Shaping an antibody against holo-ACP synthase

The binder covers a patch of helices and loops on holo-ACP synthase from Faecalibaculum rodentium, where charged side chains lie among nonpolar ones. The binder is an antibody Fv. Every structure and outcome here is a model's prediction, and none comes from an experiment.

Target sequence: MIEGTGCDLVRISRIDRYLDQLETRILSQADRRLAAGFSRKRRLEFAAGRFALKESLVKAFHGTRTAGSFLIETGESGQPVVVGERLRISCSVSHDGEYAMAWVVVES

Starting antibody: VH: EVQLVESGGGLVQPGGSLRLSCAASGFNVRDYEMHWVRQAPGKGLEWVASIYVELGMTYYADSVKGRFTISADTSKNTAYLQMNSLRAEDTAVYYCARSLSDNNDSLAYWGQGTLVTVSS VL: DIQMTQSPSSLSASVGDRVTITCRASQSIGNNLAWYQQKPGKAPKLLIYSASSLQSGVPSRFSGSRSGTDFTLTISSLQPEDFATYYCQQGFSYPLTFGQGTKVEIK

Predicted structure:
């Protein structure tokens, strides 16, 4: 049974002037270390994707969970994985240079 | 430097209304969750309301739901708590607070509080 | 709703004592636990976030730990300025909830 869905779209140019601040705000220590090796373009896309994913998760849980309660890891292929949840969470992130988007489905 | 300054507290009769303001500086209220926390005289801390401005989401304690409205005006960088149908049990110091980050809803920054007294 | 049960409600201690305060969550909250210090007439001050991370500007004598749903604030050597009331707070889900507080008093 689908318990919730969420999606979010983030204009990448919106975060360009705040990239360092945003990375500190939303990335785990491990993801900040990973992103330190990226070009600026890739850092922007990565941070925007994580931001969009956090907002999508808040929506998918109907605002009952805080944004900080979700643990997001980076899989071996670079894909985001939401971990430590009782419900099954499927997610994806995509970007096209101008926007990043995230999509979340929460199932029981 | 992050600063939060509450205002708008005072003495009001039961059934009355007040609007509290929380003027923020050193950050944009759009970028963080903002909170109201109250403390009745001699009592502990009680969360009242939160706003996540970016998503337009608001959250309320059951004790205030339907009577209080949290809002924000990003052009004035200010959060508000509209309090209607006030009761004696709403008497408290009201603090404005900002969460640490989108990764953490710990309340990292607090104002000095504004006293609301509801008494006939 | 997640209840935070804090103990003790008060304690008396001397300067130099090791002080331990505990907080239990009624369900799993991961590391989404903060500790605050409050002195009379003042706003609360964040000490510990994420169960064990020390907030900037907080002395290293303060530490936090977690075992499952049990959380501990430790003051390794109590100082005169540490006589205050301490609160835990879960940040996992709404409504956000606080423990009832622990008053640390001079013996």
């Amino acid at each position: 049974m689908i318990e919730g869905t969420g999606c979010d779209l983030v204009r990448i140019s919106r975060i360009d002037r705040y990239l360092d601040q945003l990375e500190t705000r939303i990335l785990s220590q491990a993801d900040r270390r990973l992103a330190a090796g990226f070009s600026r373009k890739r850092r922007l896309e990565f941070a925007a994707g994580r931001f969009a994913l956090k907002e999508s998760l808040v929506k998918a849980f109907h605002g009952t969970r805080t944004a900080g309660s979700f643990l997001i890891e980076t899989g071996e292929s670079g894909q985001p994985v939401v971990v430590g949840e009782r419900l099954r969470i499927s997610c994806s992130v995509s970007h096209d240079g101008e926007y990043a988007m995230a999509w979340v489905v929460v199932e029981s | 430097e992050v600063q939060l300054v509450e205002s708008g507290g005072g003495l009001v009769q039961p059934g009355g209304s007040l609007r509290l303001s929380c003027a923020a500086s050193g950050f944009n209220v759009r970028d963080y969750e903002m909170h109201w926390v109250r403390q009745a005289p001699g009592k502990g801390l009680e969360w009242v309301a939160s706003i996540y401005v970016e998503l337009g989401m608001t959250y309320y304690a059951d004790s205030v739901k339907g009577r209080f409205t949290i809002s924000a005006d990003t052009s004035k960088n200010t959060a508000y708590l509209q309090m209607n149908s006030l009761r004696a049990e709403d008497t408290a110091v009201y603090y404005c607070a900002r969460s640490l980050s989108d990764n953490n809803d710990s309340l990292a920054y607090w104002g000095q509080g504004t006293l609301v007294t509801v008494s006939s | 709703d997640i209840q935070m049960t804090q103990s003790p409600s008060s304690l008396s201690a001397s300067v130099g004592d090791r002080v331990t305060i505990t907080c239990r969550a009624s369900q799993s909250i991961g590391n989404n636990l903060a500790w605050y210090q409050q002195k009379p007439g003042k706003a609360p001050k964040l000490l510990i976030y994420s169960a064990s991370s020390l907030q900037s500007g907080v002395p290293s004598r303060f530490s936090g730990s977690r075992s499952g749903t049990d959380f501990t604030l430790t003051i390794s050597s109590l100082q005169p300025e540490d006589f205050a009331t301490y609160y835990c707070q879960q940040g996992f889900s709404y409504p956000l909830t606080f423990g009832q507080g622990t008053k640390v008093e001079i013996k």

Antibody residues carry H: for the heavy chain or L: for the light, numbered sequentially along each chain. Residues without a prefix are the target's. Each design is built on and compared with the template, the best design so far.

Q: What is the expected affinity change with phenylalanine in place of H:Leu55 and tryptophan in place of L:Tyr94?

A: A predicted increase. In CDR-H2, H:Leu55 rests against Glu55 and Val58, and phenylalanine also reaches Phe51 and Lys54. In CDR-L3, tryptophan keeps tyrosine's hold on the loop from Thr64 to Thr66, adding packing against Thr64 and a hydrogen bond to the Arg65 backbone. The larger side chains probably cover more surface. This design becomes the template.

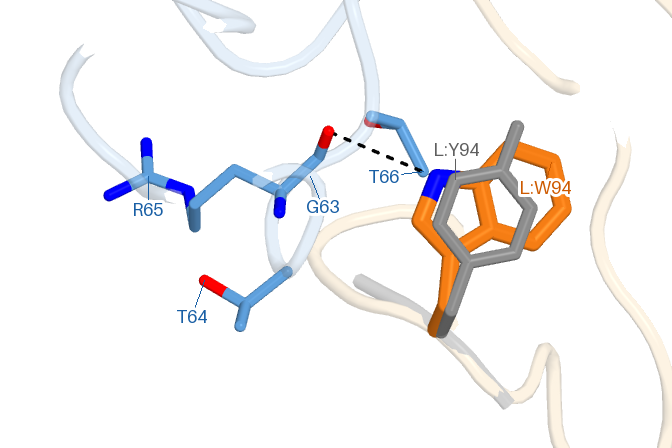
Tryptophan in place of L:Tyr94 beside Thr64, Arg65 and Thr66, with the old side chain gray, the new one orange and target residues blue. In every panel, a dashed line is a polar contact in that particular model; a bond that most other predictions lack is treated as absent in the text.

Q: Assume leucine in place of both H:Asp31 and H:Glu54, serine in place of H:Tyr52 and asparagine in place of H:Ser99. Is binding predicted to drop?

A: No, it is predicted to rise. In CDR-H1, H:Leu31 trades aspartate's contact with Arg25 for Tyr18, Gln21 and Leu22. H:Leu54 exchanges a salt bridge to Arg14 for a backbone hydrogen bond, keeps Phe51 and adds Leu22. H:Ser52 loses tyrosine's hydrogen bond to Arg25, while position H:99 stays off the target. The patch around Leu22 seems to prefer nonpolar partners to acids. All four mutations join the template.

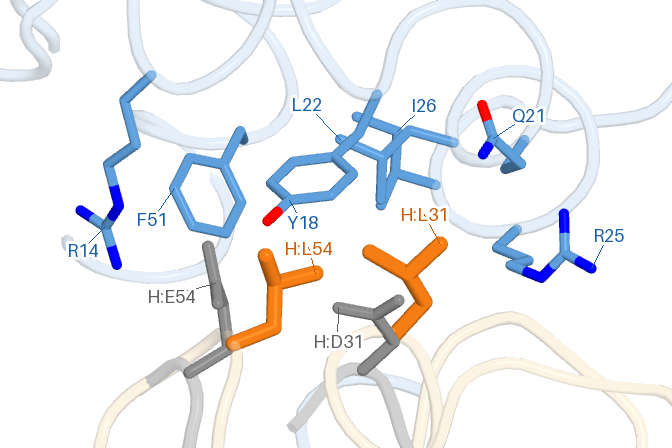
Leucine in place of H:Asp31 and H:Glu54, with Arg14, Tyr18, Leu22 and Phe51.

Q: Evaluate threonine in place of H:Asn104, leucine in place of L:Phe92 and serine in place of L:Trp94: better binder, worse binder, or equivalent?

A: A far worse binder, by prediction. The two CDR-L3 aromatics lie against Arg65, Thr66 and Ser69 while their backbones bond to the target. Their replacements only graze this stretch, and H:Thr104 merely brushes Gly68. Neighboring light-chain contacts vanish too, suggesting that the whole loop loosens.

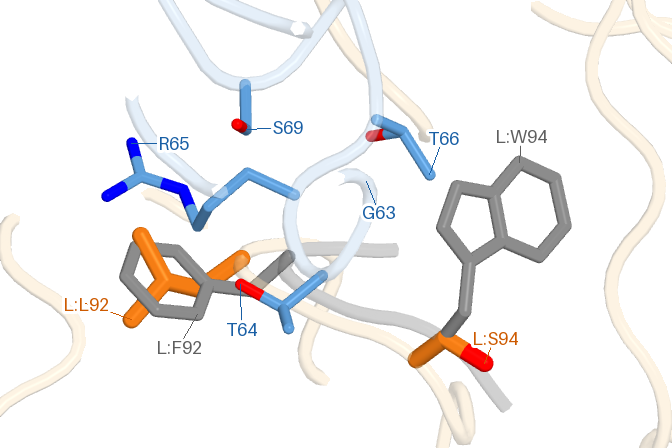
Leucine in place of L:Phe92 and serine in place of L:Trp94, with Thr64, Arg65, Thr66 and Ser69.

Q: What is the predicted consequence of arginine in place of H:Asp102, leucine in place of H:Asn104, alanine in place of L:Asn32 and aspartate in place of L:Gly91?

A: Decline. In CDR-H3, H:Arg102 loses aspartate's backbone bonds with Arg25 and Gly68 and sits near Arg32, which may repel it. L:Ala32 lets go of Ser69. L:Asp91 preserves the backbone bond to Thr66, and H:Leu104 hardly meets the target.

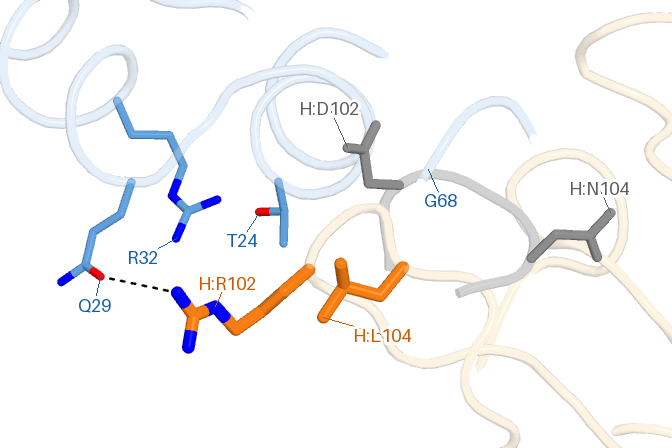
Arginine in place of H:Asp102 and leucine in place of H:Asn104 near Arg32 and Gly68, with the old binder overlaid on the new pose.

Q: Can a design with glycine in place of H:Leu31, phenylalanine in place of H:Tyr59 and isoleucine in place of L:Leu96 out-bind the template?

A: No, it is predicted to fall short. Glycine bonds to Arg25 through its backbone but has no side chain to cover Tyr18, Gln21 and Leu22. That loss is a plausible cost, since the other two positions have only marginal contacts to begin with.

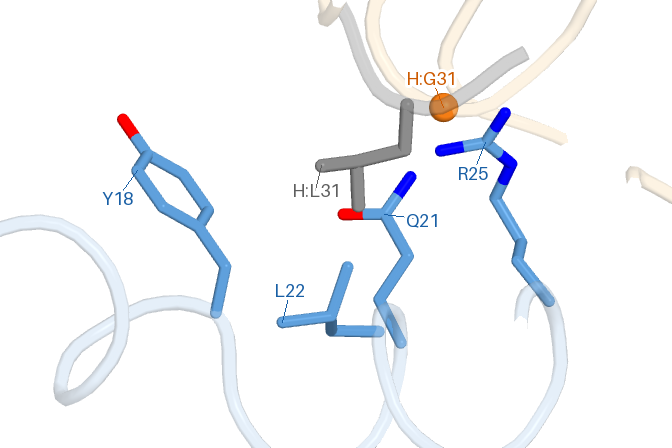
Glycine in place of H:Leu31, with Tyr18, Gln21, Leu22 and Arg25.

Q: What do tyrosine in place of H:Phe55, arginine in place of H:Leu100, proline in place of H:Ser101 and histidine in place of L:Trp94 do to the strength of the complex?

A: Nothing notable, as modelled. H:Tyr55 retains Phe51, Lys54 and Glu55 and adds Ala67. L:His94 holds Thr64 and Thr66 and bonds to the Gly63 backbone. H:Pro101 gains a backbone bond with Arg25, which H:Arg100 only skims. Both aromatic sites appear to accept other rings. The template stands.

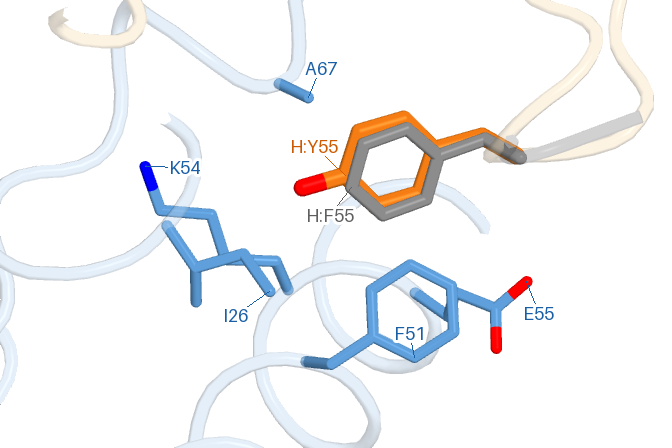
Tyrosine in place of H:Phe55, with Phe51, Lys54, Glu55 and Ala67.

Q: What affinity change is expected from tryptophan in place of H:Phe55, asparagine in place of H:Ser101 and glutamine in place of H:Asp102?

A: None to speak of. Tryptophan keeps phenylalanine's partners and reaches Ala67. H:Asn101 gains a hydrogen bond to Thr24, while H:Gln102 loses the backbone bonds with Arg25 and Gly68. Gains and losses may cancel, and the template is unchanged.

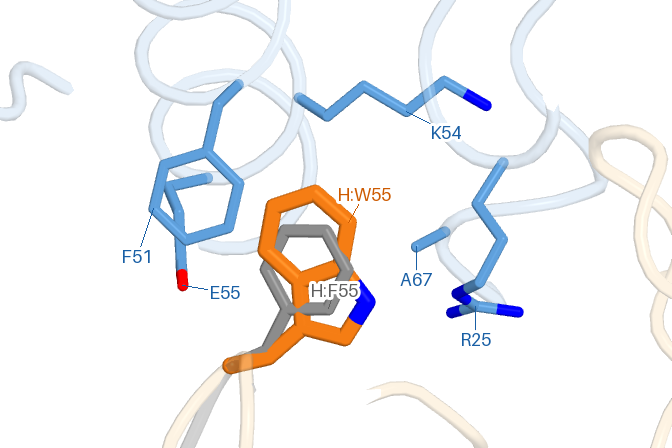
Tryptophan in place of H:Phe55, with Phe51, Lys54, Glu55 and Ala67.

Q: Assume lysine in place of H:Tyr32, tryptophan in place of H:Leu54 and glutamate in place of L:Trp94. Is binding predicted to drop?

A: Yes, it is predicted to drop sharply. In the template, H:Tyr32 leans on Arg25, H:Leu54 on Leu22 and Phe51, and L:Trp94 on Thr66. The new design cannot be placed reliably on the target, so its contacts are unknown. Repulsion from Arg25 or crowding near Phe51 is only a guess.

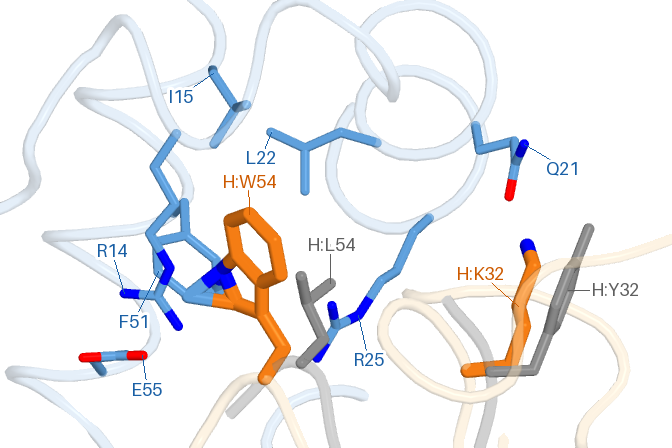
Tryptophan in place of H:Leu54 and lysine in place of H:Tyr32, with Arg14, Leu22, Arg25 and Phe51.

Q: Evaluate isoleucine in place of H:Leu31, threonine in place of H:Leu54 and tyrosine in place of L:Trp94: better, worse, or equivalent?

A: A worse binder, as computed. H:Ile31 keeps Tyr18 and Gln21 but shifts from Leu22 to Arg25. The smaller, polar H:Thr54 keeps Phe51 but loses Leu22 and Arg14. L:Tyr94 still holds the Thr64 loop. Leaving Leu22 uncovered may be the cost.

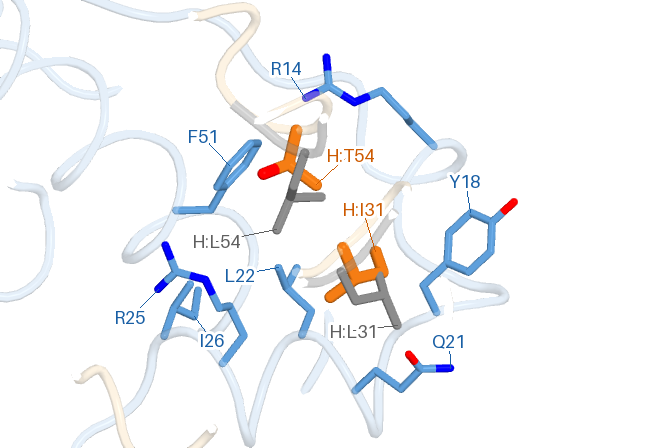
Isoleucine in place of H:Leu31 and threonine in place of H:Leu54, with Tyr18, Leu22, Arg25 and Phe51.

Q: What binding change is predicted for isoleucine in place of H:Leu31, aspartate in place of H:Tyr32, phenylalanine in place of H:Leu54 and tryptophan in place of L:Leu96?

A: None. Here H:Ile31 keeps Leu22, and H:Phe54 extends leucine's coverage to Ile15 and Tyr18. L:Trp96 turns a glancing contact with Thr66 into packing and a hydrogen bond. H:Asp32 gives up tyrosine's packing against Arg25, perhaps offsetting these gains. The template stays.

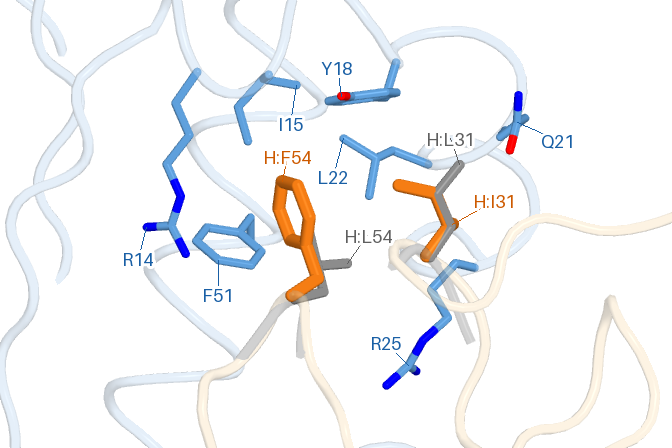
Phenylalanine in place of H:Leu54 and isoleucine in place of H:Leu31, with Ile15, Tyr18, Leu22 and Phe51.

Q: Can a design with glutamine in place of H:Ser101 and asparagine in place of L:Phe92 out-bind the template?

A: No, it ties in the prediction and is not kept. L:Asn92 no longer rests on Ser69, but it preserves the backbone bonds to Thr66 and Ser69 and hydrogen-bonds to Arg65, so a ring seems dispensable here. H:Gln101, like serine, only brushes Thr24 and Arg25.

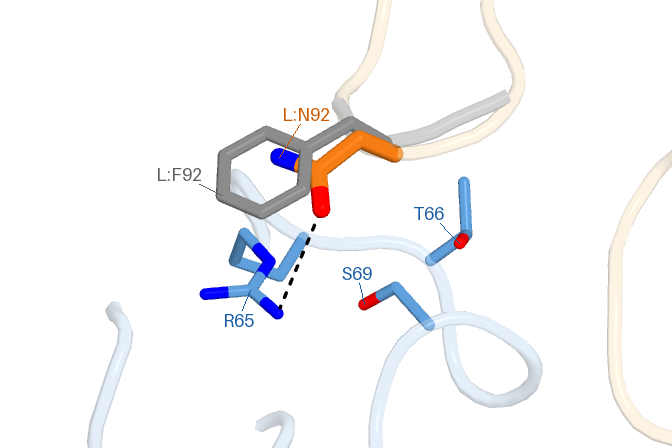
Asparagine in place of L:Phe92, with Arg65, Thr66 and Ser69.

Q: What do phenylalanine in place of H:Tyr59, methionine in place of L:Phe92 and valine in place of L:Leu96 do to the strength of the complex?

A: They are predicted to weaken it. L:Met92 packs much as phenylalanine does but loses the backbone bond to Ser69. L:Val96 withdraws from Thr66, and H:Phe59 remains peripheral. Elsewhere, H:Leu54 slips off Leu22. These small losses may add up.

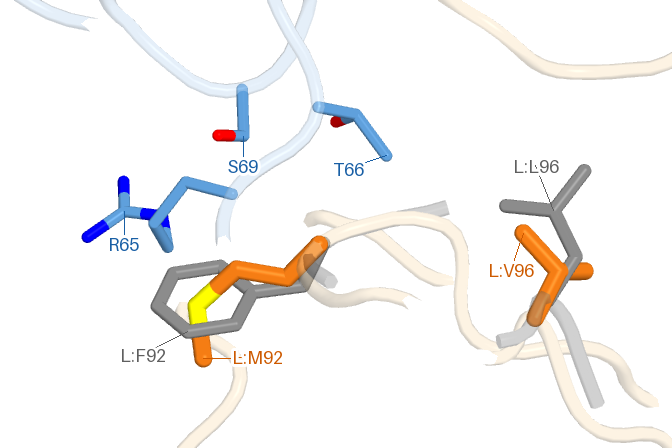
Methionine in place of L:Phe92 and valine in place of L:Leu96, with Arg65, Thr66 and Ser69.

Q: What is the expected affinity change with threonine in place of H:Tyr32, lysine in place of H:Asp102, glycine in place of L:Asn32 and tyrosine in place of L:Phe92?

A: A predicted decrease. H:Thr32 scarcely reaches Arg25, and L:Gly32 leaves Ser69. L:Tyr92 gains a hydrogen bond to Arg65 but drops the one to Ser69. H:Lys102 keeps its backbone bonds and meets Ile26, while H:Leu54 loses Leu22. Thinner packing is a possible cause.

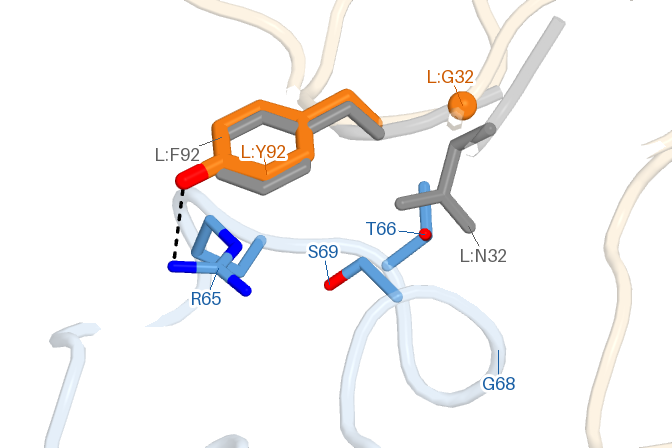
Tyrosine in place of L:Phe92 and glycine in place of L:Asn32, with Arg65, Thr66 and Ser69.

Q: Assume glycine in place of H:Asn28 and leucine in place of H:Asn104. Is binding predicted to drop?

A: No, it is predicted to stay level. H:Gly28 loses a faint contact with Tyr18, and H:Leu104 gains one with Gly68. Both positions seem too peripheral to matter much, and the template remains.

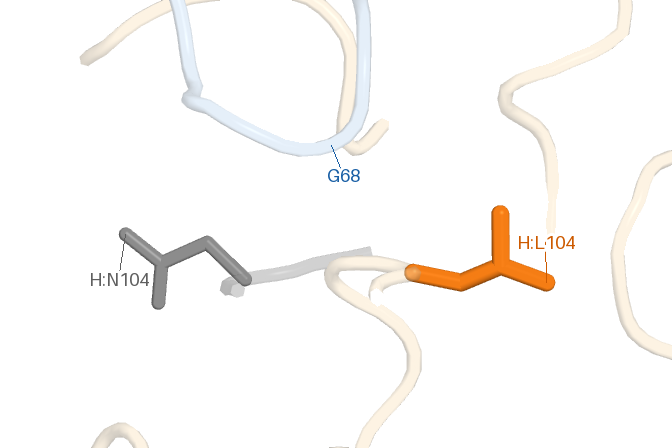
Leucine in place of H:Asn104 near Gly68, with the old binder overlaid on the new pose.

Q: Evaluate tryptophan in place of H:Tyr59, leucine in place of L:Gly91 and glutamate in place of L:Phe92: better, worse, or equivalent?

A: Worse, by prediction. L:Glu92 forms a salt bridge with Arg65 but loses both packing and hydrogen bonding at Ser69. L:Leu91 keeps the backbone bond to Thr66, and H:Trp59 only grazes Gly63. The new charge pair apparently cannot make up the loss.

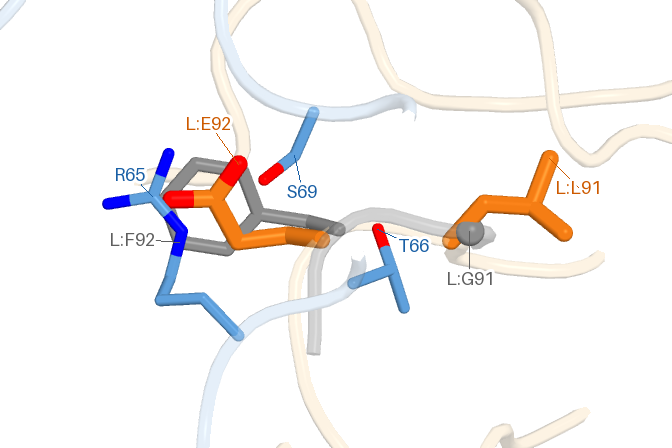
Glutamate in place of L:Phe92 and leucine in place of L:Gly91, with Arg65, Thr66 and Ser69.

Q: What is the predicted consequence of arginine in place of H:Met57, proline in place of H:Ser101 and alanine in place of H:Asp105?

A: Improvement. Where methionine only skims Val58, H:Arg57 lies against it and forms a salt bridge with Glu55. Its long stem and positive tip plausibly suit this pair. H:Pro101 settles on Thr24, which serine hardly reaches, and H:Ala105 edges toward Thr66. All three mutations join the template.

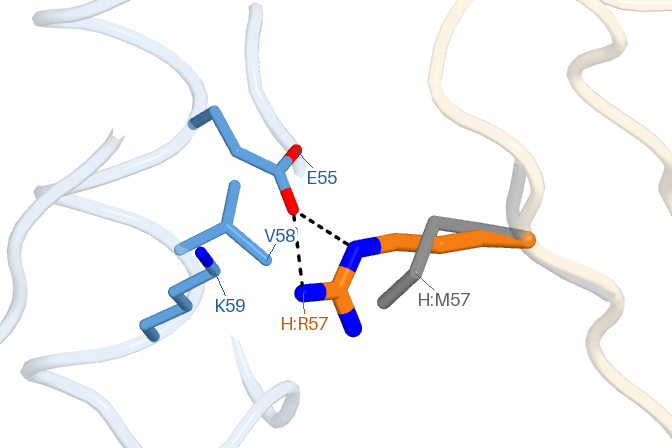
Arginine in place of H:Met57, with Glu55, Val58 and Lys59.

This last design is the best overall and is predicted to bind far better than the start. It carries H:Leu31, H:Ser52, H:Leu54, H:Phe55, H:Arg57, H:Asn99, H:Pro101, H:Ala105 and L:Trp94.

Final antibody: VH: EVQLVESGGGLVQPGGSLRLSCAASGFNVRLYEMHWVRQAPGKGLEWVASISVLFGRTYYADSVKGRFTISADTSKNTAYLQMNSLRAEDTAVYYCARNLPDNNASLAYWGQGTLVTVSS VL: DIQMTQSPSSLSASVGDRVTITCRASQSIGNNLAWYQQKPGKAPKLLIYSASSLQSGVPSRFSGSRSGTDFTLTISSLQPEDFATYYCQQGFSWPLTFGQGTKVEIK

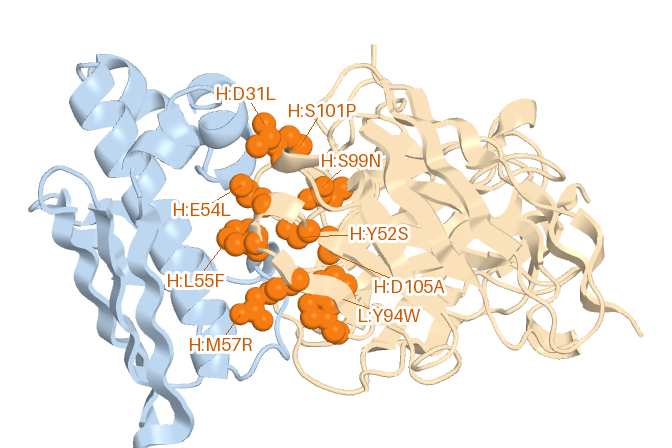
The whole final complex, with the target pale blue, the binder pale orange and side chains that differ from the start as orange spheres.

Because every design changes several residues, the preferences of single positions are inferred. The predictions favor nonpolar side chains at H:31 and H:54 covering Tyr18, Leu22 and Phe51, an aromatic ring at H:55 against Phe51 and Lys54, and arginine at H:57 opposite Glu55. Around Arg25 they favor keeping H:Tyr32, H:Glu33 and H:Asn103, with H:Asp102 facing Arg32. On the light chain they favor a ring at L:94 and phenylalanine or asparagine at L:92, preserving the backbone bonds to Thr64, Thr66 and Ser69. They disfavor glycine at H:31, threonine at H:54, positive charge at H:102, serine or glutamate at L:94, and shrinking L:Asn32.